# Mutations in an antibody Fv against muconolactone Delta-isomerase

The binder covers a surface of actinomycete muconolactone Delta-isomerase made up of the end of a helix, the loop that follows, neighbouring strands and part of a second helix. All structures and binding effects described here are computed, not measured.

Target sequence: MEFLVRVDVSHVFELPAAERDDVIRREQERGRDLLARGVIKHFWTLVGKRANVGVWVAADAEELHDVLSDLPIWPWADIEVTPLITHFLVTEAK

Starting Fv: VH: QVQLQESGAGLVKPSETLSLTCGVAGGSSIGVLWSWIRQPPGKGLEWIGEISQSGTPYYNPSLKSRVTISVDTSKSQFSLKLSSVTAADTAVYYCARFSRGDDGLIGFEYWGQGTLVTVSS VL: DIQMTQSPSILSASVGDRVTITCRASQSIYTNLAWYQQKPGKAPTLVIYDADTLYSGVPSRFSGTESGTEFTLTISSLQPDDFATYYCQQREYRSVTFGQGTKLEIK

Here is the predicted structure of the unmutated complex.
Amino acid sequence: MEFLVRVDVSHVFELPAAERDDVIRREQERGRDLLARGVIKHFWTLVGKRANVGVWVAADAEELHDVLSDLPIWPWADIEVTPLITHFLVTEAK
Amino acid sequence: QVQLQESGAGLVKPSETLSLTCGVAGGSSIGVLWSWIRQPPGKGLEWIGEISQSGTPYYNPSLKSRVTISVDTSKSQFSLKLSSVTAADTAVYYCARFSRGDDGLIGFEYWGQGTLVTVSS
Amino acid sequence: DIQMTQSPSILSASVGDRVTITCRASQSIYTNLAWYQQKPGKAPTLVIYDADTLYSGVPSRFSGTESGTEFTLTISSLQPDDFATYYCQQREYRSVTFGQGTKLEIK
Repeated sequence: MEFLVRVDVSHVFELPAAERDDVIRREQERGRDLLARGVIKHFWTLVGKRANVGVWVAADAEELHDVLSDLPIWPWADIEVTPLITHFLVTEAK
Repeated sequence: QVQLQESGAGLVKPSETLSLTCGVAGGSSIGVLWSWIRQPPGKGLEWIGEISQSGTPYYNPSLKSRVTISVDTSKSQFSLKLSSVTAADTAVYYCARFSRGDDGLIGFEYWGQGTLVTVSS
Repeated sequence: DIQMTQSPSILSASVGDRVTITCRASQSIYTNLAWYQQKPGKAPTLVIYDADTLYSGVPSRFSGTESGTEFTLTISSLQPDDFATYYCQQREYRSVTFGQGTKLEIK
């Protein structure tokens, strides 16, 4: 299944600088792994915000939640999830 | 341009540990997965496992108890250890790079030439 | 977890034929499906990724399609260089699975 996932990380910047930098470093490492393994299919920065949006891939909502709750930024992130299906007009054109 | 080369002993005794190293030349090691894949003579491909640059490995569940994959970024190398081998572990062993593009996964884009490892007394 | 069942195991065909190789997932897959070609004594080479995207340098006679859990590799006009073994491959978050392979033989 595909999910539109928006992650706001603004609260990470409220941490002391050393702790903030460590969380961001660990999150970026995790993000690279998720991209490489196909969990994150598309990934964008929201212009002018400390936030990103992406298309995430998981078997179901439970698996996606397990992935999200294990993120280094989980304690500070505001996350919005919208399940997606392929629009029938896209499928029809194939 | 990425080049991969397997190295290690071609003959391993039963119950011992199979040990291989893959040398990596060219390309970025960021955002890719370094993988081991084997093929018994005349049979299909079997994924053994992988490791990211951060050192996080995942293994084939059927082999997980016997497999260790590690990366040495200072030497541009990654390795395979398979413990307690039997004749069933005789195969050509490939190292490979699993790649992604801008819009999603590509796959095993680069492969080594393969090395035959025989498990025999 | 996800099984990839490939058919046929052996396919006999002549130069110029249109051939189709099928790979079926045991359940819905949520990652790319890739197709590989392997010649005897050589490493596999990537042909198709993302179910239907032709890898760079692969002849346009190769194509891939997807319908539900069924994936096909098609060669529109078989050439002598195309006789090889073909594998499908899927990836989950923590694992990779290959199909059993299809040996494409002359005649």

Binder residues carry HC (heavy chain) or LC (light chain), and residues without a prefix belong to the target. Numbering is sequential along each chain and follows no antibody scheme.

The starting interface centres on target Arg37. HC Glu50 forms a salt bridge with it, and HC Leu33, HC Tyr58, HC Leu105, LC Arg91 and LC Tyr93 pack around it. Nearby, HC Arg100 hydrogen-bonds to the target backbone.

## LC Tyr30Trp/Tyr93Thr

Modeling suggests that, with LC Tyr30Trp/Tyr93Thr, the binder loses affinity, so the starting design remains the parent, the best design so far. LC Tyr30 in CDR-L1 lies against target Val57, Ala58 and Ala59, while LC Tyr93 in CDR-L3 covers Leu34, Arg37, Val39 and Val67. The candidate has no reliable pose. Threonine may be too small for that largely hydrophobic patch, but either mutation could be responsible.

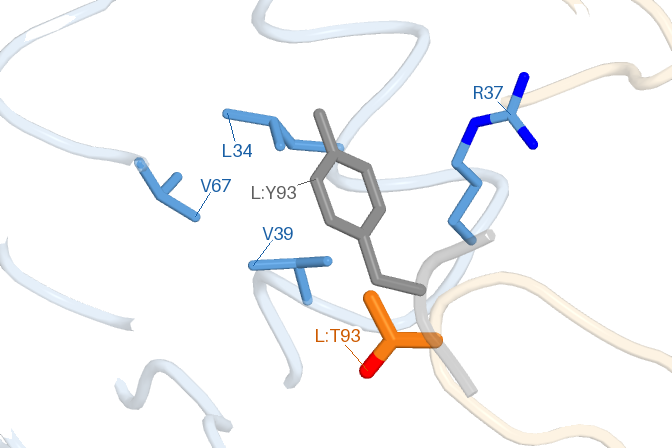
LC Tyr93Thr, with the old side chain in gray, the new one in orange, and target Leu34, Arg37, Val39 and Val67 in blue. The close-ups each come from a single predicted structure, whose polar contacts are dashed; the text follows the consensus of the predictions, so the two can differ.

## HC Leu105Met

The HC Leu105Met candidate is expected to bind far less tightly than the parent and is dropped. This CDR-H3 leucine rests on target Arg37 and Gly38, where the helix turns into a loop. No dependable pose emerges with methionine. Since both side chains are hydrophobic, leucine's shorter, branched shape probably matters.

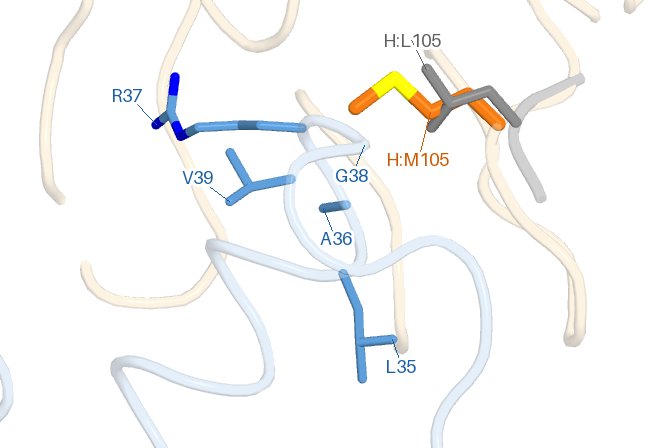
HC Leu105Met laid onto the parent's pose, beside target Leu35 through Val39.

## HC Leu33Gln/Ser52His

In the HC Leu33Gln/Ser52His candidate, predicted recognition of the target is much poorer, and the parent stands. HC Leu33 in CDR-H1 contacts target Ala36 and Arg37, and HC Ser52 in CDR-H2 hydrogen-bonds to Asp33. The candidate cannot be placed with confidence. Glutamine may be too polar for the first site, or histidine too bulky for the second.

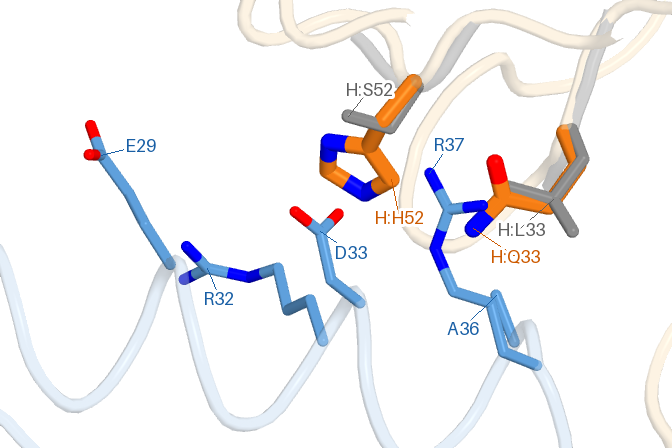
HC Leu33Gln/Ser52His laid onto the parent's pose, near target Asp33, Ala36 and Arg37.

## LC Tyr30Ser

The binder receives LC Tyr30Ser, and the predicted outcome is an improvement in binding. The tyrosine lies across target Val57, Ala58 and Ala59, whereas serine only grazes Val57. Reduced contact does not itself explain a gain, though the ring may fit poorly here. This candidate becomes the parent.

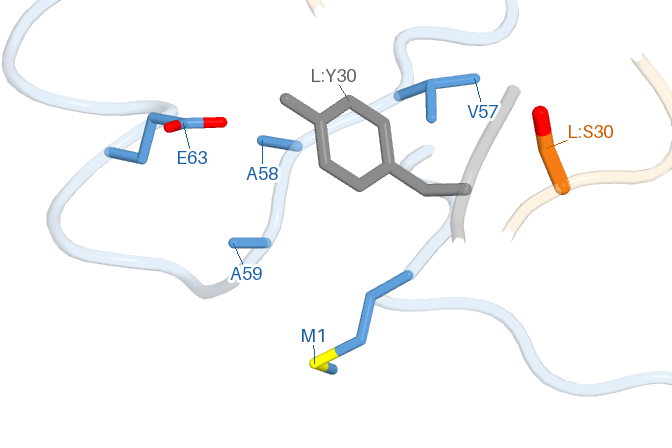
LC Tyr30Ser beside target Met1, Val57, Ala58 and Ala59.

## HC Ser54Lys and LC Ser30Ala

HC Ser54Lys with LC Ser30Ala is predicted to be a large setback, and neither is kept. In the parent, HC Ser54 hydrogen-bonds to target Asp33 and LC Ser30 brushes Val57. Both hydroxyls disappear, and no trustworthy pose remains. Lysine could in principle pair with Asp33, but may be too long for the space; the two effects cannot be separated.

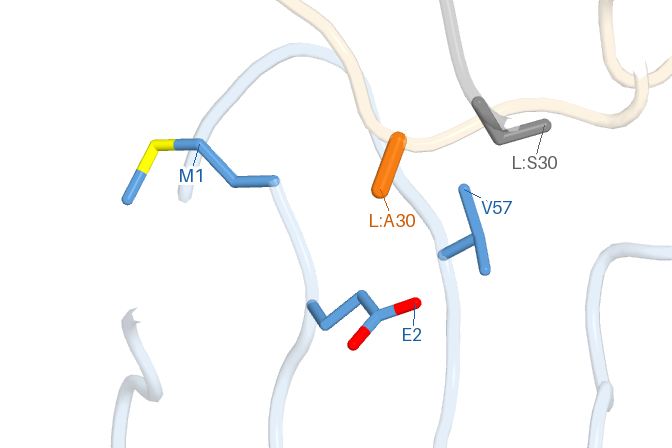
LC Ser30Ala beside target Met1, Glu2 and Val57.

## HC Leu105Met on the LC Ser30 parent

HC Leu105Met is assessed again, now alongside LC Ser30, and the candidate is computed to bind far less strongly than the parent. Leucine's fit against target Arg37 and Gly38 again gives way to an uncertain pose. The repeat supports a shape preference, and leucine stays.

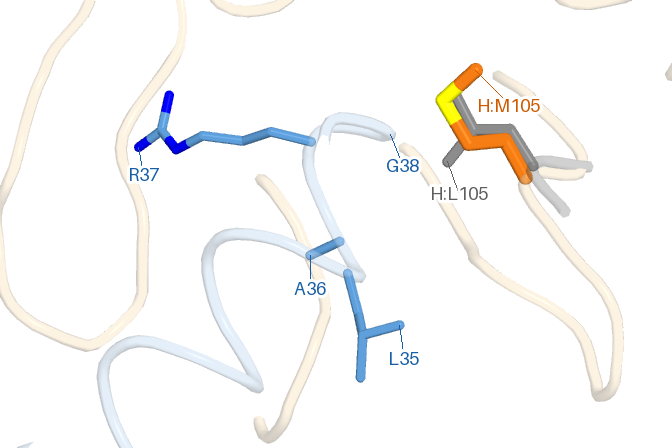
HC Leu105Met beside target Leu35 through Gly38.

## HC Glu50Ser

Modeling suggests that, upon HC Glu50Ser, the binder loses much of its affinity, so the glutamate is retained. This CDR-H2 residue forms the salt bridge to target Arg37, and the serine candidate has no well-defined pose. A short, neutral side chain probably leaves the arginine's charge poorly balanced, especially with the positive LC Arg91 close by.

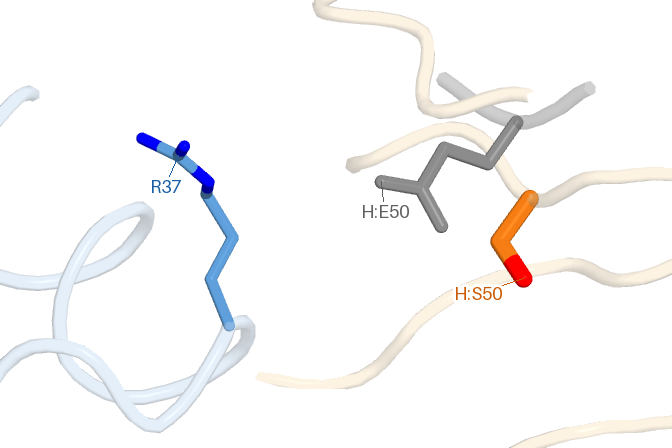
HC Glu50Ser beside target Arg37.

## HC Phe98Trp/Leu105Ser

The HC Phe98Trp/Leu105Ser candidate should, by prediction, bind far less tightly than the parent, and it is set aside. Within CDR-H3, HC Phe98 only skims target Ala36, while HC Leu105 covers Arg37 and Gly38. The new contacts cannot be assigned reliably. Serine plausibly gives up the leucine's packing, and tryptophan may crowd the loop.

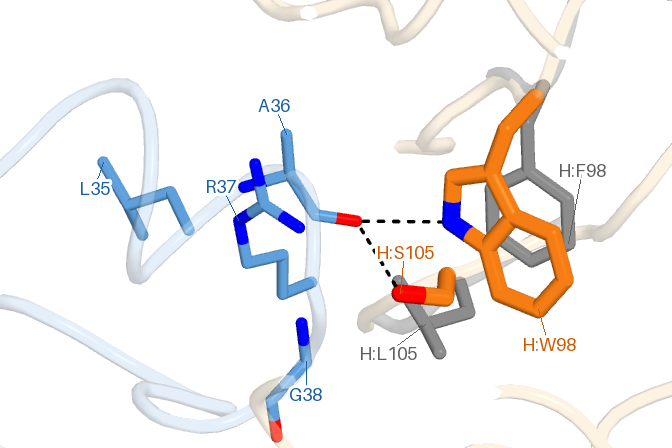
HC Phe98Trp/Leu105Ser beside target Leu35 through Gly38.

## HC Arg100Val and LC Arg91Tyr

With HC Arg100Val and LC Arg91Tyr, modeled recognition is much poorer, and the parent is unchanged. HC Arg100 in CDR-H3 lies against target Leu35 and hydrogen-bonds to the backbone of Leu35, Ile40 and Lys41. LC Arg91 contacts Arg37 and bonds to its backbone despite their like charges. No convincing pose results. Valine's side chain cannot donate hydrogen bonds, a likely cost, although the tyrosine may also contribute.

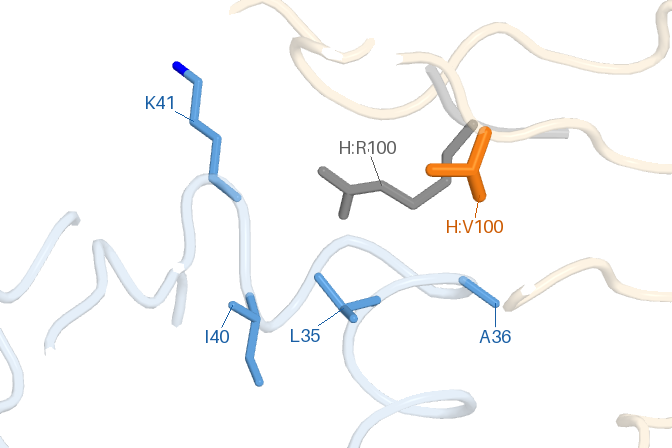
HC Arg100Val laid onto the parent's pose, near target Leu35, Ala36, Ile40 and Lys41.

## HC Gly31Ile and LC Glu92Gly

The binder receives HC Gly31Ile and LC Glu92Gly, and the computed outcome is better binding. In CDR-H1, glycine scarcely reaches target Ala36, whereas isoleucine packs against Leu35 and Ala36. LC Glu92 has a marginal contact with Arg37, and its replacement has no persistent contact. Added hydrophobic packing is a plausible source of the gain, but neither mutation is tested alone.

Elsewhere, hydrogen bonds form from HC Tyr58 to target Asp33, LC Ser28 to the Met1 backbone, and LC Ser30 to Glu2. The HC Glu50 salt bridge is lost, as are the bonds from HC Ser54 to Asp33 and HC Thr56 to Arg37. The glutamate's value may therefore extend beyond a direct bridge. Both mutations pass into the new parent.

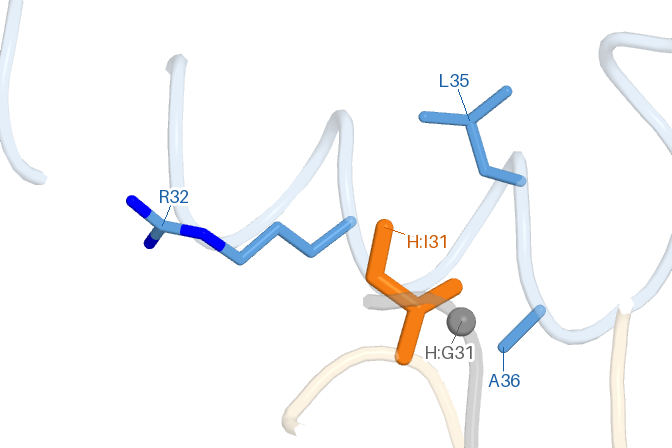
HC Gly31Ile beside target Arg32, Leu35 and Ala36.

## HC Leu33Ile

HC Leu33Ile is a predicted setback and is not carried forward. Both isomers sit against target Ala36 and Arg37. The HC Glu50 bridge and the HC Ser54 and HC Thr56 bonds return, while HC Tyr58 loses its bond to Asp33, and LC Tyr93 loses a backbone hydrogen bond with Arg37 and its contact with Glu63. Branching nearer the backbone may shift the fit, though these trades do not clearly explain the decline.

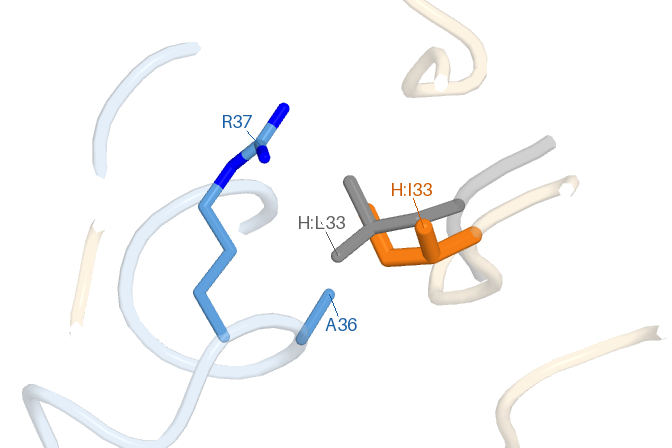
HC Leu33Ile beside target Ala36 and Arg37.

## HC Leu33Val/Arg100Tyr/Leu105Ile

Assessed for binding, the HC Leu33Val/Arg100Tyr/Leu105Ile candidate is predicted to be far weaker than the parent and is discarded. The parent's two leucines cover target Ala36 through Gly38, and its arginine bonds to the adjoining backbone. The candidate's placement is uncertain. Altered branching and loss of the guanidinium group could each be costly.

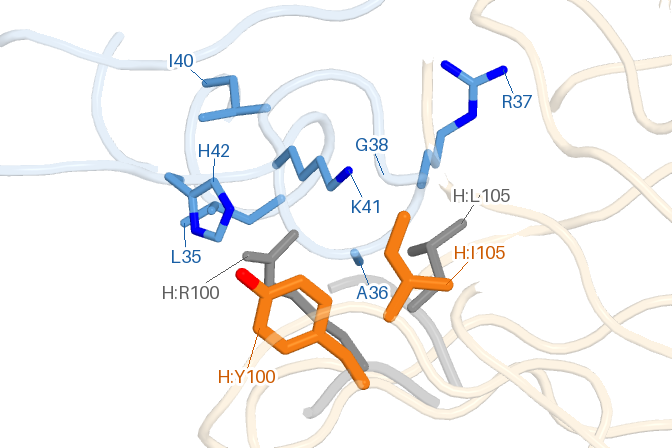
HC Arg100Tyr/Leu105Ile beside target Leu35 through Gly38 and Ile40 through His42.

## LC Asp52Ser/Arg91Lys/Arg94Lys

Modeling suggests that, with LC Asp52Ser/Arg91Lys/Arg94Lys, the binder gains affinity, making this the new parent. LC position 52 in CDR-L2 has no lasting target contact before or after. LC Arg91 presses against the like-charged target Arg37, which lysine only brushes. LC Arg94 forms salt bridges with Glu63 and Asp66, which lysine gives up.

HC Glu50 and HC Thr56 regain their bonds to Arg37, and LC Tyr93 gains contact with Leu34. Hydrogen bonds from HC Tyr58 to Asp33, LC Ser28 to Met1 and LC Asn32 to Gly38 disappear. Reduced repulsion at Arg37 may outweigh these losses, but no single mutation can be credited.

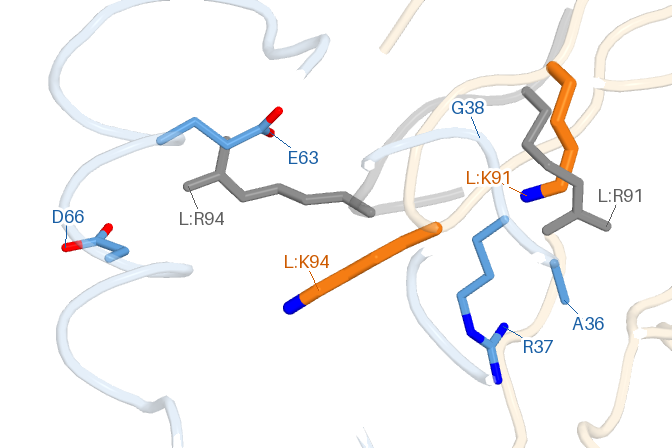
LC Arg91Lys/Arg94Lys near target Arg37, Glu63 and Asp66.

## HC Ile30Leu/Ser54Gly/Arg100Tyr

The HC Ile30Leu/Ser54Gly/Arg100Tyr candidate is expected to bind far less tightly than the parent, which is kept. HC Leu30 preserves the contact with target Arg32, while HC Gly54 retains little of serine's contact with Glu29. HC Tyr100 still lies against Leu35 but makes none of arginine's backbone hydrogen bonds. LC Lys91 also moves close to the like-charged Arg37, and LC Asn32 regains its bond to Gly38. The missing arginine bonds are a likely cause, though not an isolated one.

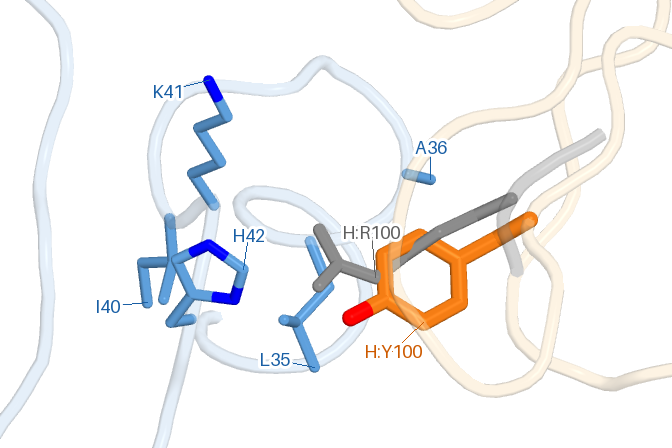
HC Arg100Tyr beside target Leu35, Ile40, Lys41 and His42.

## HC Tyr58Lys and LC Ser28Arg/Tyr93Asn

With HC Tyr58Lys and LC Ser28Arg/Tyr93Asn, predicted recognition is much poorer, and the parent stands. HC Lys58 contacts target Arg37 as the tyrosine does, but brings a positive charge. LC Arg28 loses serine's light touch on Met1, and LC Asn93 keeps only Val39 from the tyrosine's patch.

HC Ser54 and HC Thr56 gain hydrogen bonds to Asp33, but LC Lys91 nears Arg37, and the links from LC Ser30 to Glu2, LC Thr31 to Lys41 and LC Glu66 to Lys94 break. Lost aromatic packing and added positive charge may both count.

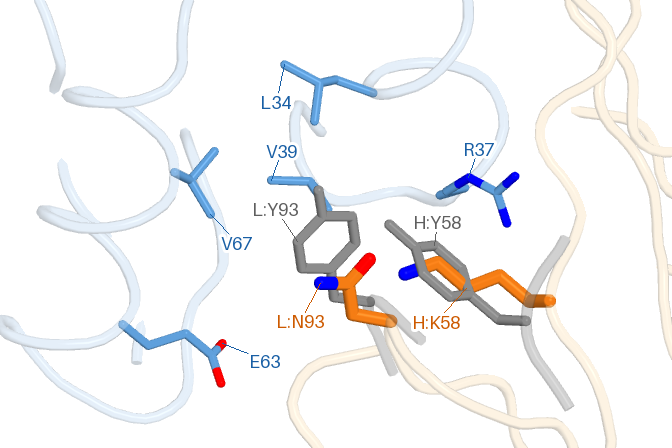
LC Tyr93Asn and HC Tyr58Lys near target Leu34, Arg37, Val39 and Val67.

## The resulting design

The best design carries HC Gly31Ile and LC Tyr30Ser/Asp52Ser/Arg91Lys/Glu92Gly/Arg94Lys. It is predicted to bind far better than the starting Fv, with moderate confidence in the modeled interface.

Final Fv: VH: QVQLQESGAGLVKPSETLSLTCGVAGGSSIIVLWSWIRQPPGKGLEWIGEISQSGTPYYNPSLKSRVTISVDTSKSQFSLKLSSVTAADTAVYYCARFSRGDDGLIGFEYWGQGTLVTVSS VL: DIQMTQSPSILSASVGDRVTITCRASQSISTNLAWYQQKPGKAPTLVIYDASTLYSGVPSRFSGTESGTEFTLTISSLQPDDFATYYCQQKGYKSVTFGQGTKLEIK

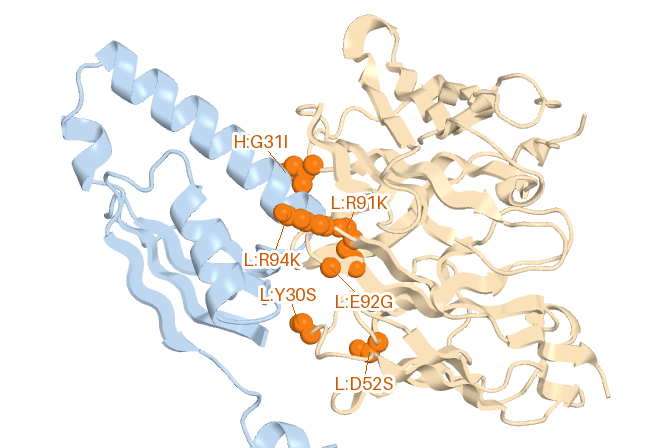
The final complex, with the target in pale blue, the binder in pale orange, and side chains that differ from the start as orange spheres.

## What the target wants from a binder

The predictions favor enclosing target Arg37 with an acid at HC 50, leucines at HC 33 and HC 105, and tyrosines at HC 58 and LC 93. Single mutations support the acid and the leucines, where even the conservative HC Leu33Ile and HC Leu105Met fare worse. They also favor serine over tyrosine at LC 30.

The remaining preferences, including the two tyrosines, rest on combined mutations and are less certain. They point to arginine at HC 100 for bonding to the target backbone, a hydrophobic side chain at HC 31 against Leu35 and Ala36, small polar residues at HC 52 and HC 54, and lysine over arginine at LC 91. The changes to avoid are reshaping the leucines, shrinking LC Tyr93, removing the hydrogen bonds of HC Arg100 and crowding Arg37 with positive charge.